An arginine sits on an exposed strand of the target, a RING-type domain-containing protein from Dreissena polymorpha, with hydrophobic residues on either side. That strand, the neighbouring loops and a helix form the site for a 92-residue minibinder. All structures and binding outcomes described here are computed predictions, not measurements.

Target sequence: MEKKTHLLDILDANAPQQTIEDIMRENEEMKQRLMCTVCLDKFRCIVFLPCRHLLACEQCGLPVNTCMRCNTMVKEHMKVIRAVSN

Starting binder: PPKLFVTAIGGKNSQKKLLKYGKKLADGIPIPATKKEAIKLSKEAIKLYEKQLKTAEKAIKESKGKKEYIELRDFIIRSIKMLKSDLKKLEN

Predicted starting complex, target first:
């Protein structure tokens, strides 16, 4: 077992430890925000401009010319990634 | 609750173009001002998911394969894979 500066590892992990139940609850909330609303399988990655709604994966989002949330015409499709932080 | 961020993938001007429409998406998800900030946040997200993965793997072992924990682990693995692939695009 490799020995390292144990105290620094503890300080880096000073954020509250998550229980499995916390992780599952957060994961379900995140799925509702992260998954494509059309196919329900792939991650959302297409922002419709100018309305700035993020609703669909690349395959489902690129053919969309009118936002299904607000009915604004889509003038541009912008591919994005999402990051999650504490 | 965990916070979401989005950043554009593509050429240098994609993030600037996205920010012309505002600092946030319609649902309030913030858009980092710089590519460097987006890279930092993406690395932090991977670290968070890697911690959660270890917790999920322990829960699978302790529960002798509870289906819900396996599904969680699999989703976390998908998330890490996507983030690492996207991070590589941002850094290049």

The binder's strand pairs with the target's from Lys79 to Ser85, a stretch that includes the arginine, Arg82. Binder helix 1 and the following loop cover target Met78 and Arg52, while helices 2 and 3 meet the target helix, and helix 3 also reaches target Phe43. Each design is compared with the best so far, called the reference.

The first design carries Thr7Tyr in the binder's strand, and the mutation is predicted to be beneficial. Both residues form a backbone hydrogen bond with target Ile81 and rest against it. The ring may cover the isoleucine better, and binder Asp86 gains a hydrogen bond to the backbone of target Arg82, although binder Phe5 leaves target Ser85. Tyr7 is carried forward.

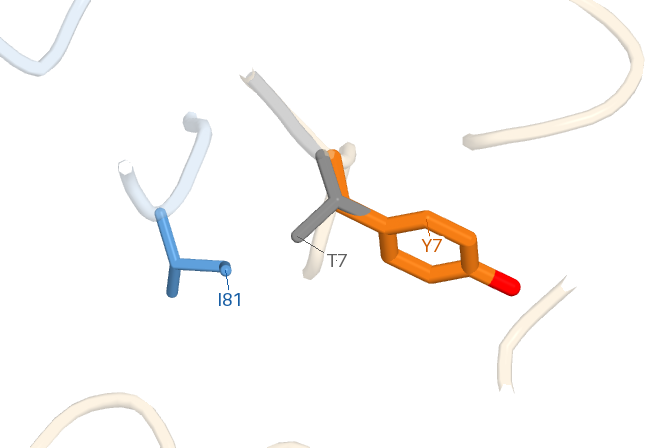
Thr7Tyr beside target Ile81, with the old side chain in gray, the new one in orange and the target in blue. Each close-up shows one of several predicted models, with close polar atoms joined by dashes; the text counts only contacts that most of the models share.

Tyr21Leu, in helix 1, is predicted to be neutral. Leucine gives up target Pro50 but still touches Leu49 and Arg52, and the hydrogen bond to Arg52 survives because it uses the binder's backbone. The ring seems dispensable, but neutral mutations are not kept, so Tyr21 stays.

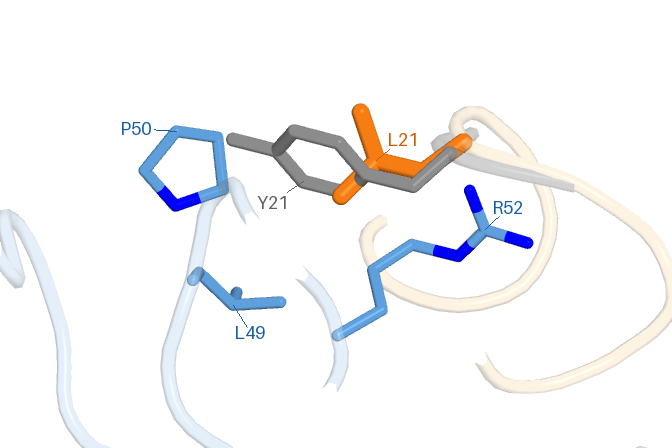
Tyr21Leu with target Leu49, Pro50 and Arg52.

In the following loop, Lys24Asp reverses a charge and scores about level with the reference. The backbone hydrogen bond to target Arg52 fades to a glancing contact, while binder Asp27 gains a salt bridge with target Arg69. The two changes may offset each other.

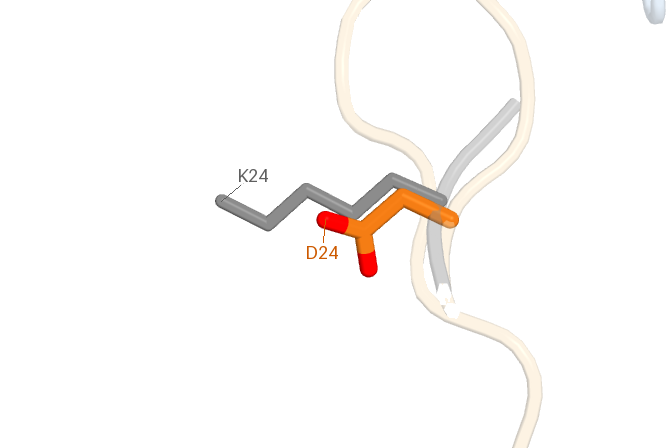
Lys24Asp, with no target residue near enough to draw.

A neutral outcome is predicted for Phe5Met in the strand. Methionine preserves both the backbone pairing and the packing with target Ala83, suggesting that a flexible hydrophobic chain serves here as well as a ring.

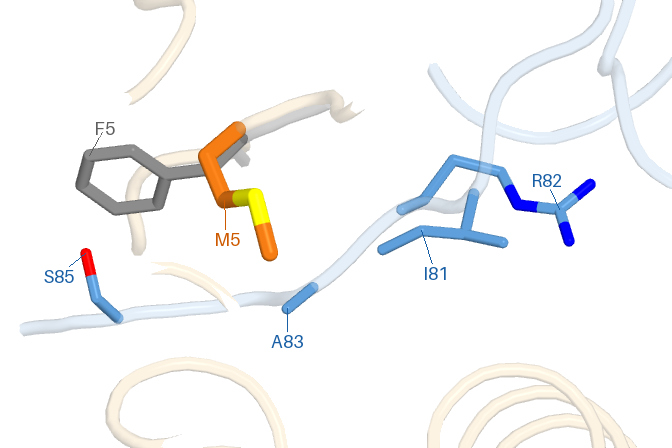
Phe5Met among target Ile81, Arg82, Ala83 and Ser85.

Pro1Ser alters the binder's amino terminus and makes no real difference to the score. Proline only grazes target Glu29, and serine only grazes target Ser85 and Asn86, so neither appears to contribute much.

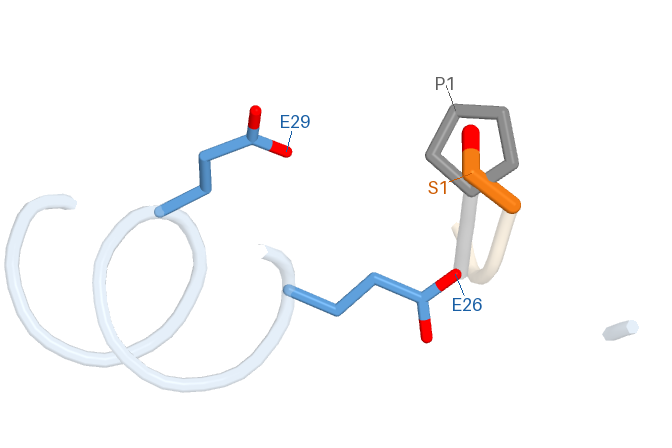
Pro1Ser near target Glu26 and Glu29.

Ala8Val adds branching to the strand and is predicted to be neutral. Alanine sits against target Met78, whereas valine merely brushes Met78, Lys79 and Val80. A larger hydrophobic side chain does not necessarily pack more closely.

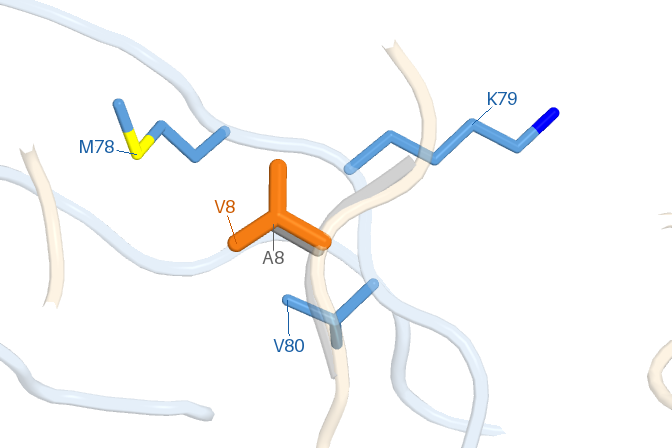
Ala8Val alongside target Met78, Lys79 and Val80.

The design with Lys47Arg, in helix 2, is neither superior nor inferior by the score. Lysine forms a salt bridge with target Asp12, but arginine finds no lasting partner despite its equal charge. That bridge is probably worth little, as is common where water competes for charged groups.

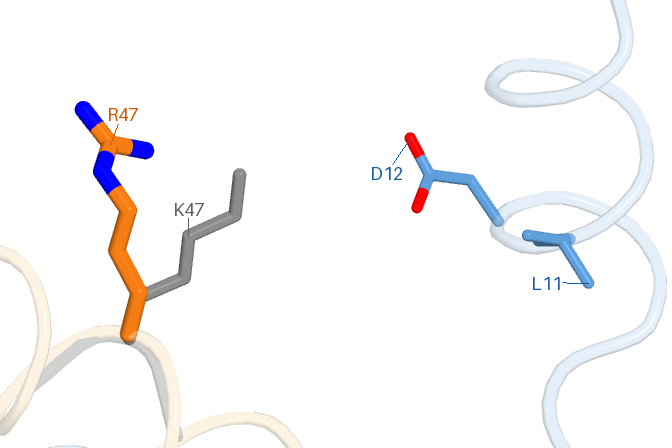
Lys47Arg with target Leu11 and Asp12.

Removing a hydroxyl from helix 2 with Tyr49Phe is predicted to be neutral. Tyrosine lightly touches target Met30, Leu34 and Val84, and phenylalanine settles on Val84. Binder Gln52 and Arg78 gain polar contacts with target Asn27 and Asp41, respectively, while binder Phe75 loses target Leu34. These exchanges bring no net advantage, and the reference keeps tyrosine.

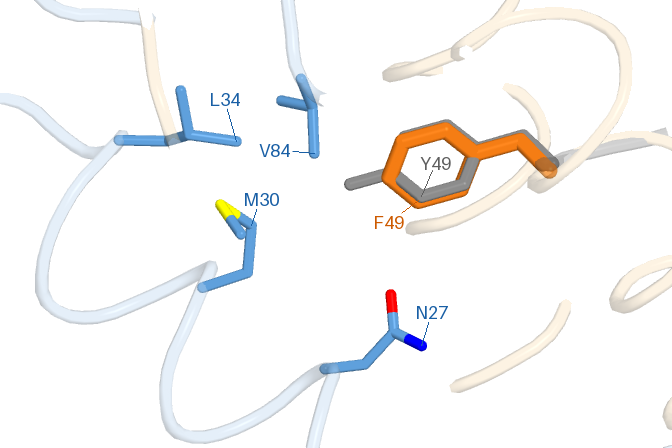
Tyr49Phe among target Asn27, Met30, Leu34 and Val84.

Leu83Phe, in helix 3, gives a design that is superior by the score. Leucine reaches only target Ala83, while phenylalanine spans Arg82, Ala83 and Val84, so the broader ring plausibly fills the space over the target strand. Binder Pro2 also gains target Val84 and binder Glu44 hydrogen-bonds to target Ser85, though binder Phe75 loses target Leu34. The reference now holds Tyr7 and Phe83.

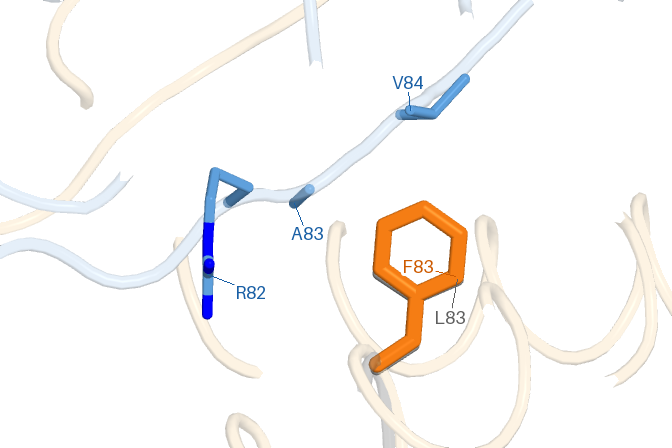
Leu83Phe against target Arg82, Ala83 and Val84.

Leu25Phe makes the same substitution in the loop after helix 1 and is predicted to be deleterious. Leucine nestles against target Val47 and Leu54, but phenylalanine holds no stable contact, and binder Pro2 and Leu4 lose packing too. The rigid ring probably fits this patch poorly. Leu25 is retained.

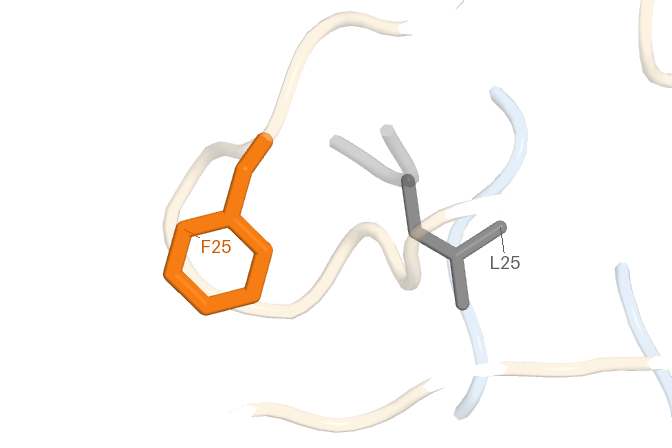
Leu25Phe, with the old binder laid onto the new pose and no target residue within drawing distance.

With Val6Arg in the strand, the design is far inferior by the score. Valine lies against target Val80. Arginine instead makes a backbone hydrogen bond with target Val84, the binder shifts, and the pairing of binder Lys3 with target Ser85 is lost. A long, charged chain at this hydrophobic position seems to upset the alignment of the strands, and the mutation is discarded.

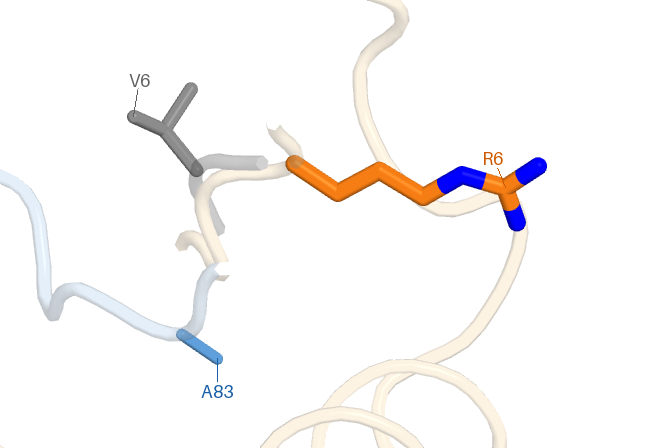
Val6Arg near target Ala83, with the old binder laid onto the new pose.

Leu4Ile, also in the strand, comes out as neutral in the prediction. Isoleucine keeps leucine's contacts with target Arg33 and Leu34 and adds Met30, while binder Pro2 loses target Val84. Either isomer appears to suit this face of the target helix.

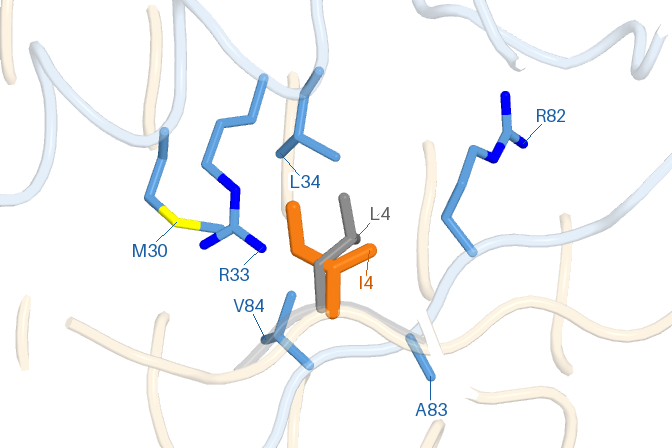
Leu4Ile with target Met30, Arg33 and Leu34, and the strand from Arg82 to Val84.

In helix 3, Arg78Leu removes a charge and leaves the score essentially unchanged. The hydrogen bond to the backbone of target Asp41 disappears, but leucine still leans on target Phe43, and binder Leu48 picks up target Asn86. Covering Phe43 may matter more than the polar contact.

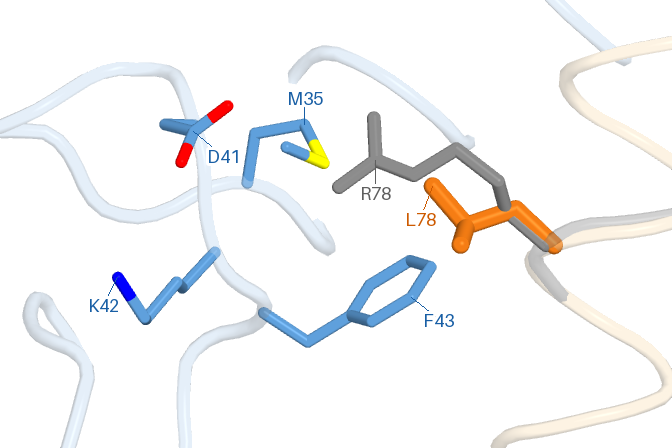
Arg78Leu beside target Met35, Asp41, Lys42 and Phe43.

Asp86Leu removes another charge from helix 3 and is predicted to be strongly deleterious. Both side chains touch target Ile81, but only aspartate holds target Arg82 through a salt bridge and a hydrogen bond to its backbone. Other contacts go as well, including the packing of binder Tyr7 on Ile81. Leucine likely leaves the arginine without a needed polar partner, and the reference keeps Asp86.

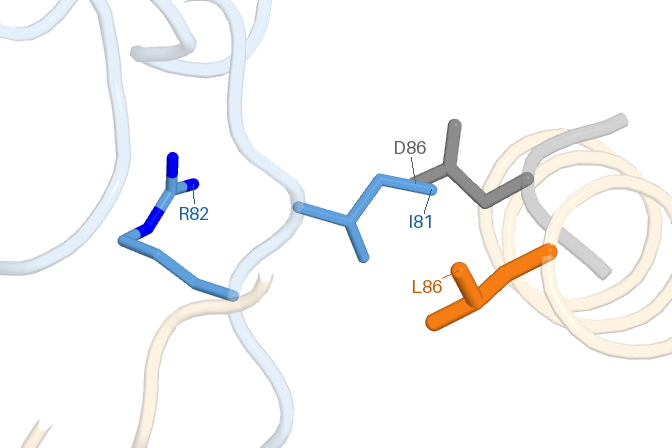
Asp86Leu with target Ile81 and Arg82.

The prediction for Leu72Ile, earlier in helix 3, is neutral. Leucine meets target Ile23, Met24 and Asn27, while isoleucine retains only Met24. A new contact between binder Lys51 and target Gln17 may compensate, but the contacts do not clearly explain the tolerance.

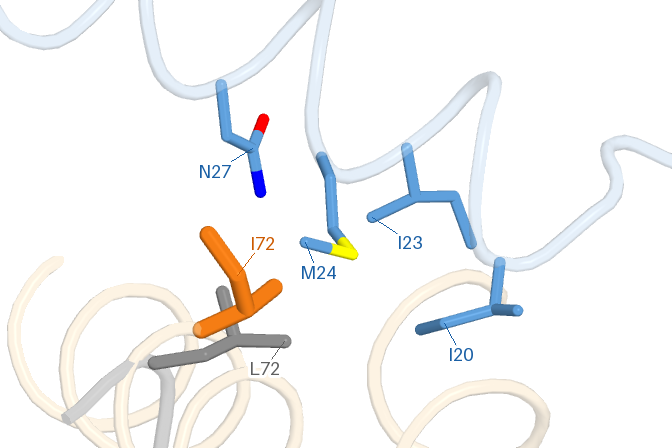
Leu72Ile facing target Ile20, Ile23, Met24 and Asn27.

Met82Gly removes a side chain from helix 3, and the design is markedly inferior by the score. Methionine bridges target Leu34, Phe43 and Arg82, whereas glycine has no persistent contact, and binder Arg78 also loses Phe43. The likely cost is a cavity in the interface, perhaps compounded by glycine's tendency to destabilise helices. Met82 stays.

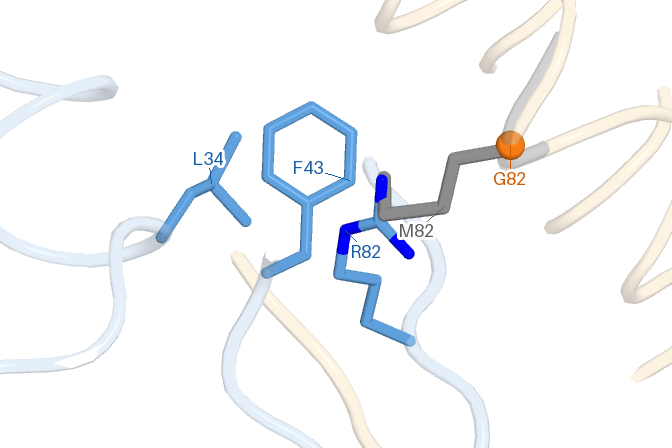
Met82Gly among target Leu34, Phe43 and Arg82.

The best design overall combines Thr7Tyr and Leu83Phe. It is far superior to the start by the score, and its interface is predicted with confidence.

Final binder: PPKLFVYAIGGKNSQKKLLKYGKKLADGIPIPATKKEAIKLSKEAIKLYEKQLKTAEKAIKESKGKKEYIELRDFIIRSIKMFKSDLKKLEN

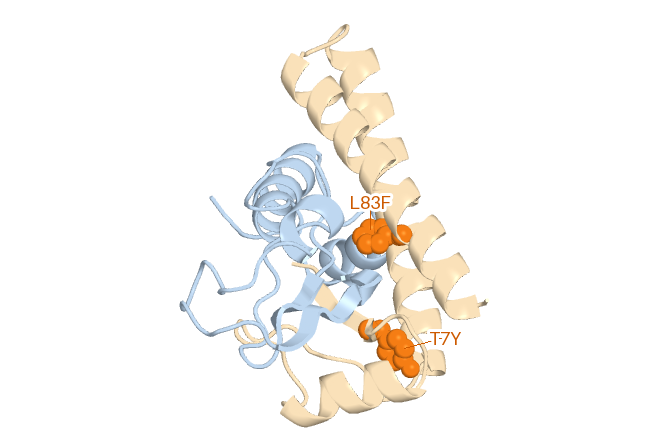
The final complex, with the target in pale blue, the binder in pale orange and the side chains from Thr7Tyr and Leu83Phe as orange spheres.

For this target, the predictions favor a binder strand paired with target Lys79 to Ser85, supported by side chains that surround target Arg82. On the binder, that means aspartate at 86 to partner the arginine, a long hydrophobic chain such as methionine at 82 to span target Leu34 and Phe43, and aromatic rings at 7 and 83 over the target strand. They also favor aliphatic residues at two hydrophobic patches: binder Val6 against target Val80, and binder Leu25 against target Val47 and Leu54.

Binder positions 1, 4, 5, 8, 21, 24, 47, 49, 72 and 78 each tolerate the one substitution tried, without predicted gain. The changes to avoid are a long, charged side chain at 6, a bulky ring at 25, loss of the side chain at 82 and a hydrophobic replacement for the acid at 86.